# Substitutions in a minibinder against a heterokaryon incompatibility domain protein

The target was a heterokaryon incompatibility domain-containing protein from the leotiomyceta fungi. Its site was a mostly helical, largely hydrophobic surface bordered by loops and polar residues.

Target sequence: MTTTDTNGYQYQALQRDRHEIRLLRLLAADGNAKLKFIPVCDVFHVALRGHPKFVALSYVWGADTDPRMILVGKSPVRVNKNLYDALMVLRLPKEDLVIWIDALCINQADDEEKSWQVKLMADIYQKACKVLAWLGPAESGDDSVMDYLNALGAKAEACGMENGFEPYQAIWQELALQPLEPYDLSPLYARIRRLDGRILVVSNDKLRSLFHYISGWHGHGNLLPLAGIERFFTRPWWGQVWVLQEITLSKDAEFFCGSHRITRRRCSAALIRIVLYAASL

Starting design, an 88-residue minibinder: GGKEKIEKQRELYKEIREKVAQLREIYREQEEDRKEGRTDKKEERLKRYREIDKKLRKLLLEAFSDAIARVQGARNLPSGLSDRDRRR

The binder's first helix ran past target T234, E230, L226, W217 and H218. Its second helix set F64, A67, I68 and V71 around target L271, and placed R57 beside target Y277 and S280. All structures and binding effects described here were computed rather than measured, so however plausible, they remain predictions. Each step made substitutions in the best design so far, the incumbent, and was compared with it.

Step 1. L46E+I68L+G80S increased predicted affinity. On the second helix, I68 had lain against target L271, I272 and V275; leucine kept L271 and I272 but exchanged V275 for S268. Binder positions 46 and 80 made no lasting contact with the target before or after. A better fit of leucine, which branches farther from the backbone, was a reasonable inference, though no substitution was tested alone. All three were carried forward in the new incumbent.

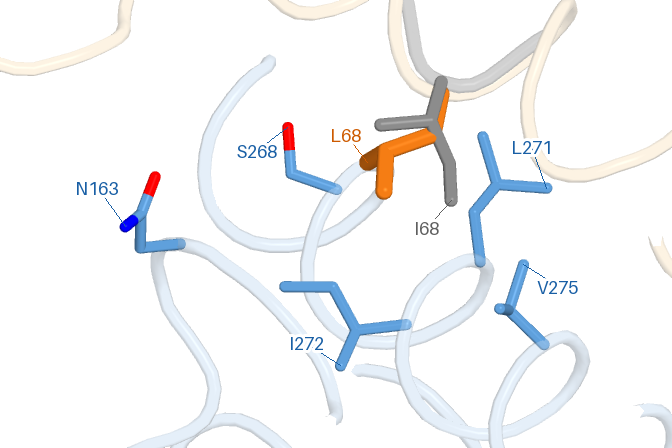
Binder I68L, with the old side chain gray, the new one orange, and target residues including S268, L271, I272 and V275 blue. In every panel, a dashed line is a polar contact in that particular model; the discussion ignores those that don't recur across predictions.

Step 2. R17V+R57K+F64I left the modelled interaction about as strong as before. Valine gave up the salt bridge from the first helix to target E230. Lysine stayed against target Y277 and A278 without arginine's hydrogen bonds to the backbone. Isoleucine at 64 lost target L226 and I229, kept L271 and I274, and added V275. New contacts from binder R24 and L60 may have offset the losses. The incumbent stayed.

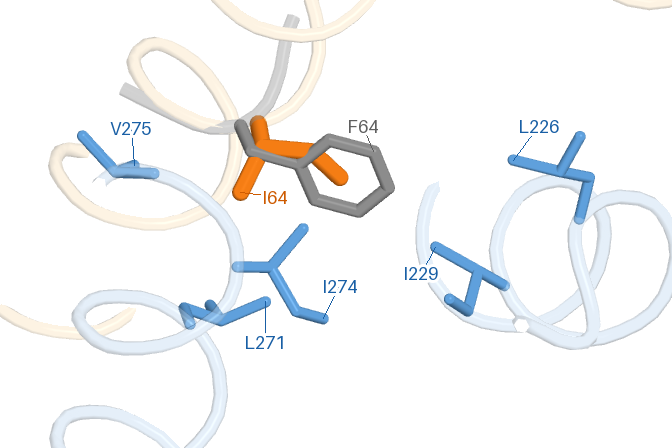
Binder F64I among target L226, I229, L271, I274 and V275.

Step 3. With Y13F+V71I+R75D, predicted affinity was essentially unchanged, and the variant was not kept. Binder V71 occupied a pocket lined by target F233, W238, F255, C267 and L271. Isoleucine retained these and traded S268 for R264, suggesting room for an extra methyl group. Phenylalanine at 13 added target I229 to its contact with E230, while loop position 75 had no stable partner with either charge.

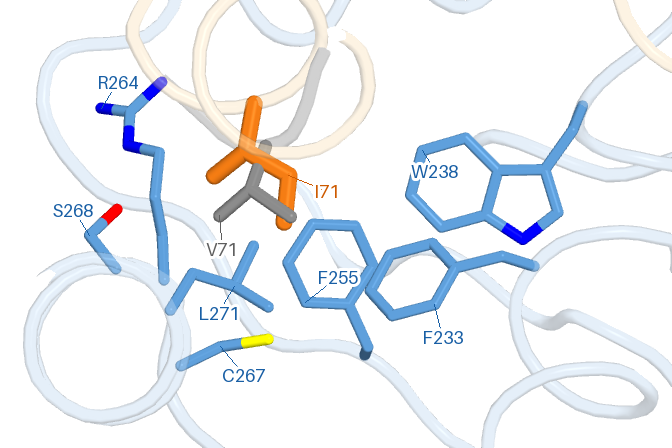
Binder V71I with target F233, W238, F255, R264, C267 and L271.

Step 4. Y27Q+R57V was expected to hurt binding and was discarded. The ring of binder Y27 had rested on target H218, which glutamine only grazed. Valine at 57 kept contact with target L281 but lost Y277 and A278, and its side chain could not donate hydrogen bonds. Binder F64 also slipped off target L271. Any of these losses could have contributed.

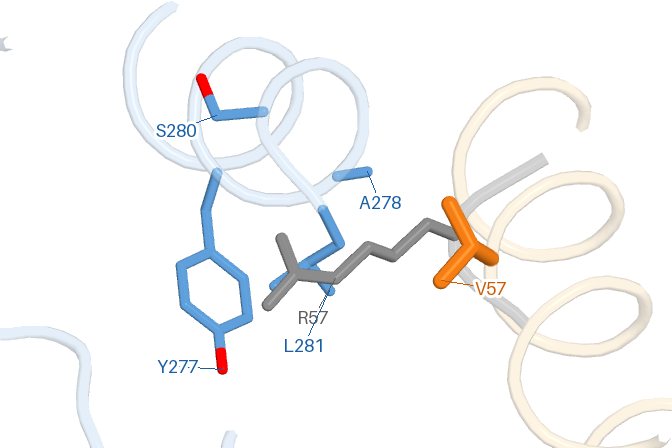
Binder R57V beside target Y277, A278, S280 and L281.

Step 5. R17A+L60E weakened the modelled interaction. Alanine removed the salt bridge to target E230, a loss that had been tolerated in step 2. That made glutamate the likelier cause: L60 had sat loosely among target W217, L226, Y277 and A278, and its replacement brought a charge into largely nonpolar surroundings with no evident partner. Binder F64 again lost target L271. Neither substitution was kept.

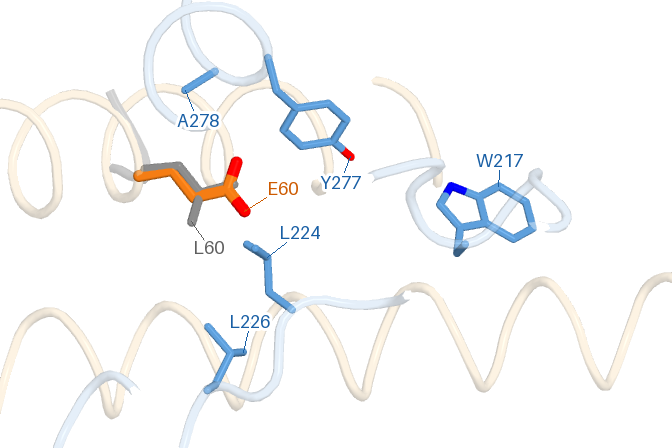
Binder L60E near target W217, L224, L226, Y277 and A278.

Step 6. After Y13L+L56A+F64Y, predicted affinity decreased and the incumbent stood. The smaller residues at 13 and 56 still touched target E230 and W217, respectively, though they probably covered less surface. Tyrosine at 64 kept target I229, L271 and I274 but lost L226. Burying a hydroxyl among aliphatic side chains is usually costly, but that effect could not be separated from the other two changes.

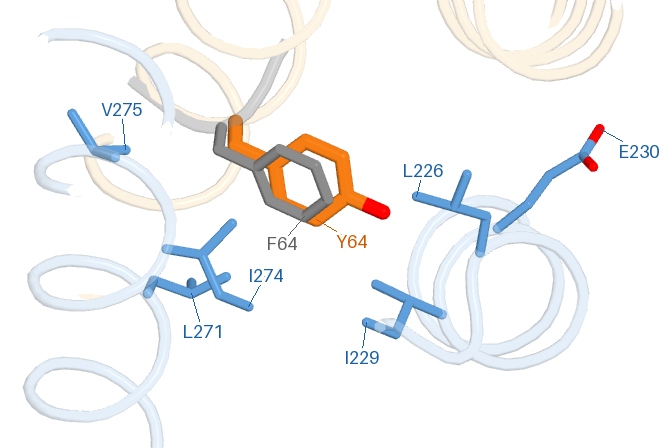
Binder F64Y with target L226, I229, E230, L271 and I274.

Step 7. F64Y+L68M+R70N gave a weaker modelled interaction and was set aside. Here tyrosine lost both target L226 and L271. Methionine at 68 held target L271 and I272 but not S268. Near the end of the second helix, R70 had hydrogen-bonded to the backbone of target F233; the shorter asparagine lost that bond while still touching W238 and L244. Tyrosine at 64 was again a suspect, though every substitution had given something up.

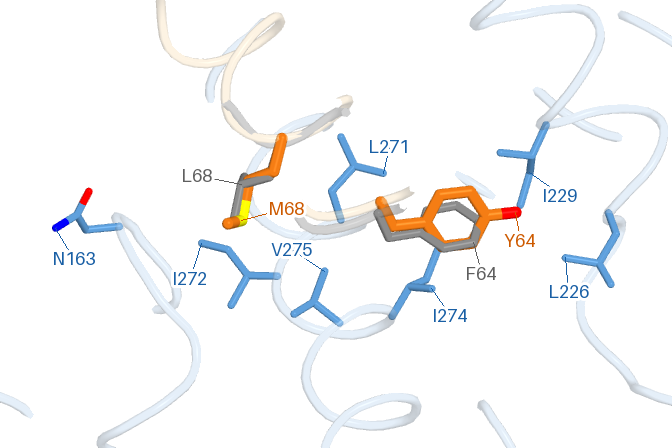
Binder F64Y+L68M facing target L226, I229, L271, I272 and I274.

Step 8. R57Y+L68H decreased predicted affinity sharply. Tyrosine hydrogen-bonded to target Y277 but lost arginine's hold on S280 and A278. Histidine formed a hydrogen bond to target S268, while placing a polar ring against L271 and I272. The binder shifted on the target, and its R87 gained a salt bridge to target E246. The new polar contacts apparently could not compensate for a poor fit of one or both rings, and the variant was dropped.

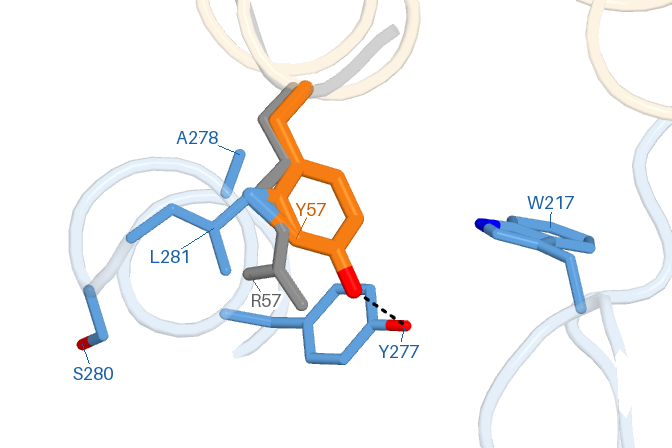
Binder R57Y next to target W217, Y277, A278, S280 and L281.

Step 9. For Y13S+Y27G+R70E, the modelled interaction got weaker, so nothing was carried forward. Serine still touched target E230, but glycine left no side chain to meet H218. Glutamate at 70 kept target W238 and lost both L244 and the bond to the F233 backbone, consistent with replacing a hydrogen-bond donor by an acceptor. Positions 13, 27 and 70 had each featured in an earlier setback, and none could be singled out.

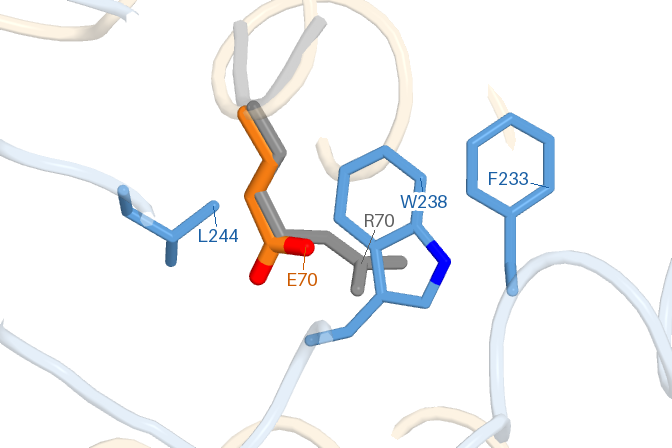
Binder R70E alongside target F233, W238 and L244.

Step 10. Y13F+S79E+R88L was expected neither to help nor to hurt. Phenylalanine again reached target I229 as well as E230, suggesting that the tyrosine hydroxyl was dispensable. Position 79, on the third helix, formed no persistent contact. Leucine at the binder's C terminus picked up target K114 and V118 without evident benefit. The incumbent was retained.

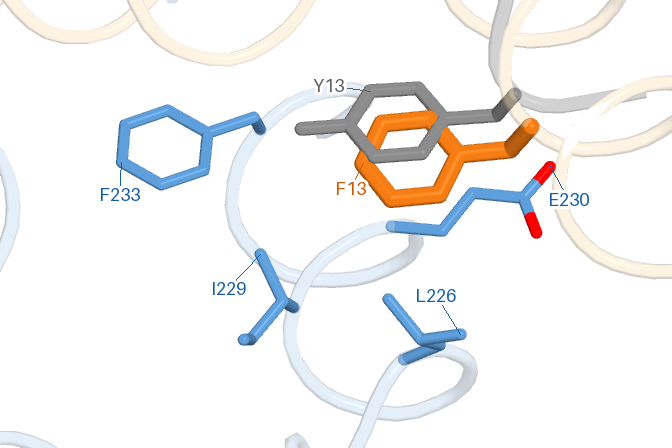
Binder Y13F near target L226, I229, E230 and F233.

Step 11. L77Y+R88Q made no appreciable difference to predicted affinity and was not adopted. In the incumbent, loop residue L77 had no settled partner, whereas tyrosine lay against target L244 and Q245. Glutamine at 88 merely brushed target K114. Contacts made from a loop or chain end may repay little more than the cost of holding that segment still.

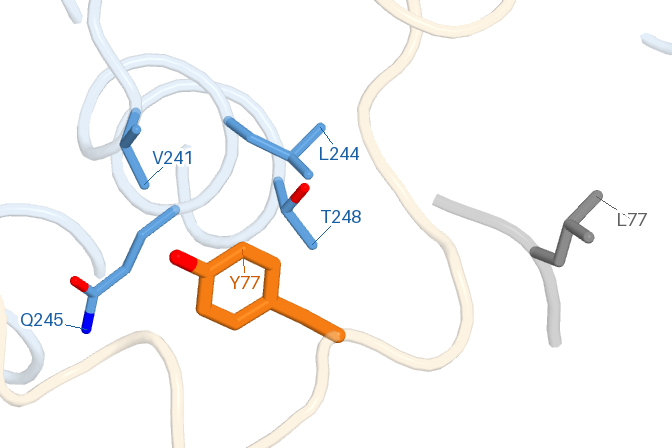
Binder L77Y with target V241, L244, Q245 and T248, the old binder overlaid on the new pose.

Step 12. R24F+F64Y+Q72M made the modelled interaction much weaker, and the incumbent remained. Tyrosine at 64 lost target L226 and L271, as in step 7. On the first helix, R24 had skimmed target W217 and L223, while phenylalanine met G219 instead. Methionine at 72 exchanged a hydrogen bond to the backbone of target E162 for contact with S268. Replacing these polar residues with hydrophobic ones may have compounded the cost of the tyrosine.

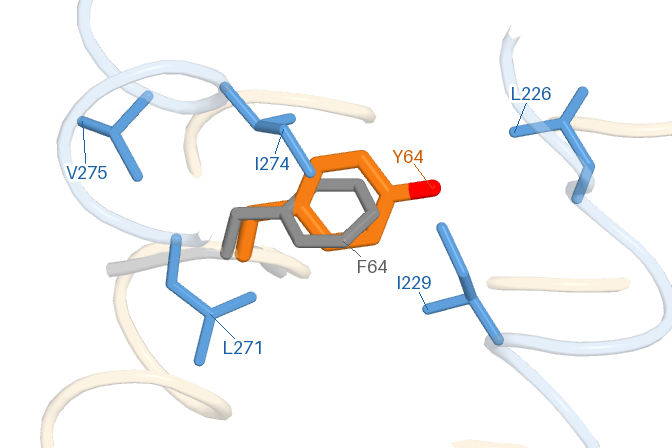
Binder F64Y surrounded by target L226, I229, L271, I274 and V275.

Step 13. With Y13F+R57L+L77G, predicted affinity stayed about level. F13 touched target E230, and position 77 remained unengaged. Leucine at 57 lost arginine's hydrogen bonds and moved to target V275 as the binder repositioned. Binder V20 and L23 now met target Y277, and Q9 replaced I6 and R10 against target T234. This rearrangement may have compensated, so the result said little about leucine in the original pose. The variant was not kept.

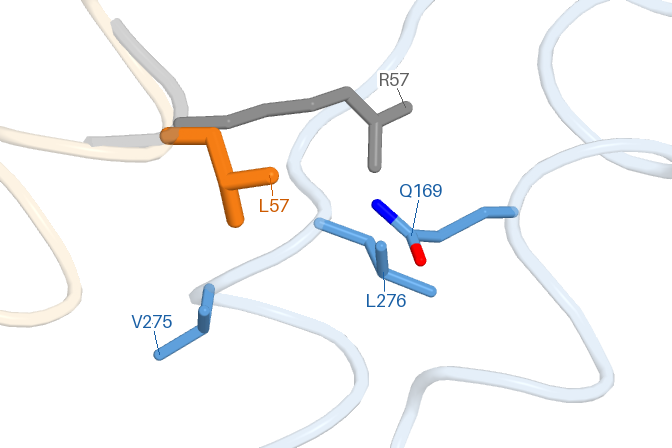
Binder R57L with target Q169, V275 and L276, the old binder overlaid on the new pose.

Step 14. R57E+L61A+L77I was expected to hurt binding severely and was rejected. The variant could not be placed reliably on the target, so its contacts were unknown. In the incumbent, R57 had bonded to the backbone of target Y277 and S280, and L61 had rested on A278. A carboxylate facing backbone carbonyls, together with a shortened hydrophobic neighbour, was a possible but unconfirmed explanation.

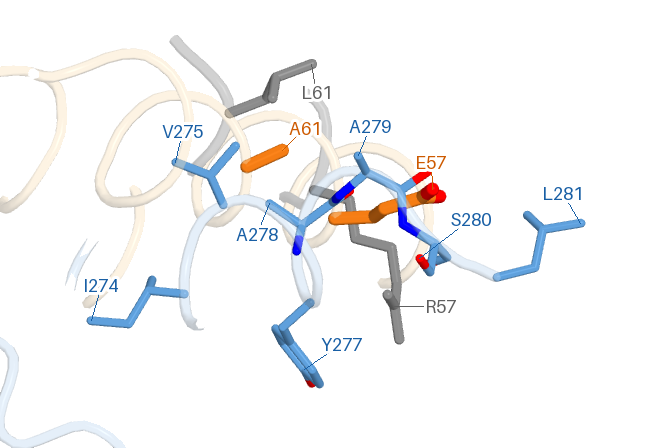
Binder R57E+L61A laid onto the earlier design's pose, near target Y277, A278, S280 and L281.

Step 15. R24K+L68V had little effect on the strength of the modelled interaction, leaving the incumbent in place. Valine lost target S268 but preserved L271 and I272, which suggested that a smaller aliphatic residue could serve at 68. Lysine at 24 kept the positive charge and settled against target G221.

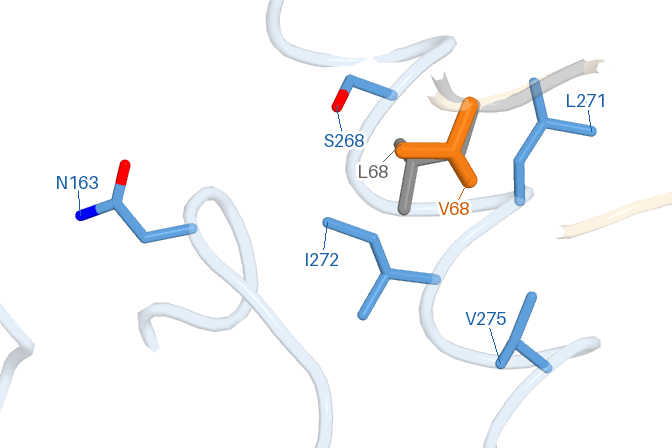
Binder L68V beside target N163, S268, L271, I272 and V275.

Step 16. Y13F+L60M strengthened the modelled interaction, and the variant became the incumbent. Where L60 had made only glancing contacts, methionine lay against target W217 and Y277. Its longer, flexible, sulfur-containing side chain plausibly suited those aromatic rings. F13 added target I229, and binder R24 gained a hydrogen bond to the backbone of target W217. Since Y13F had appeared in three neutral steps, L60M was the likelier contributor, although it was never tested alone.

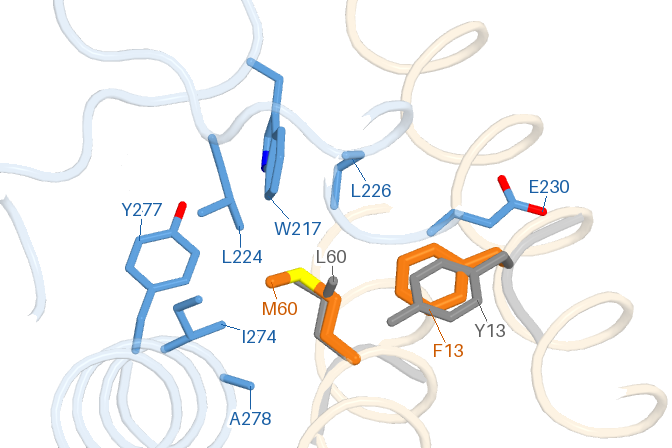
Binder Y13F+L60M with target W217, L226, E230, I274 and Y277.

The best design overall came from step 16. It carried Y13F+L46E+L60M+I68L+G80S, had higher predicted affinity than the start, and formed a confidently modelled interface.

Final sequence: GGKEKIEKQRELFKEIREKVAQLREIYREQEEDRKEGRTDKKEEREKRYREIDKKLRKLMLEAFSDALARVQGARNLPSSLSDRDRRR

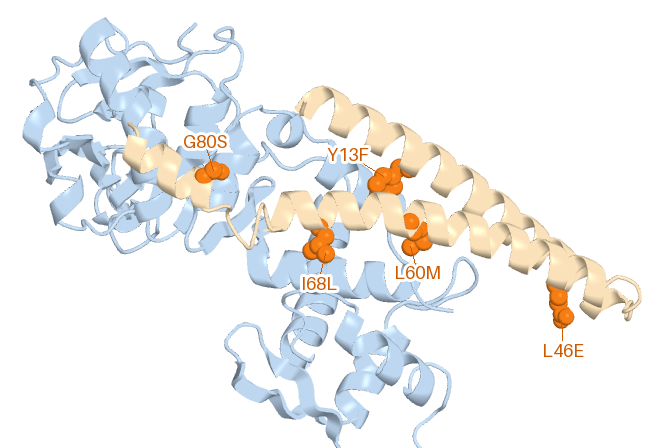
The whole final complex, with the target pale blue, the binder pale orange, and side chains that differ from the start as orange spheres.

Against this target, the predictions favored a nonpolar face along the binder's second helix. That meant methionine at 60 against target W217 and Y277, phenylalanine at 64 among target L226, I229, L271 and I274, leucine at 68 on target L271 and I272, and valine at 71 in the pocket around target F233 and F255. Isoleucine at 64 or 71 and valine at 68 appeared tolerable. On the first helix, the favored designs kept aromatic rings at 13 and 27, facing target E230 and H218.

Around that core, the predictions favored keeping arginine at binder positions 57 and 70, although lysine at 57, or leucine with a shifted pose, occurred in neutral variants. The salt bridge to target E230 seemed expendable, and extra contacts from positions 77 and 88 brought no predicted gain. Because substitutions always came in groups, the choices to avoid were inferences: tyrosine at 64 most consistently, then glutamate at 57 or 60, valine or tyrosine at 57, histidine at 68, shorter polar residues at 70, and loss of the rings at 13 and 27.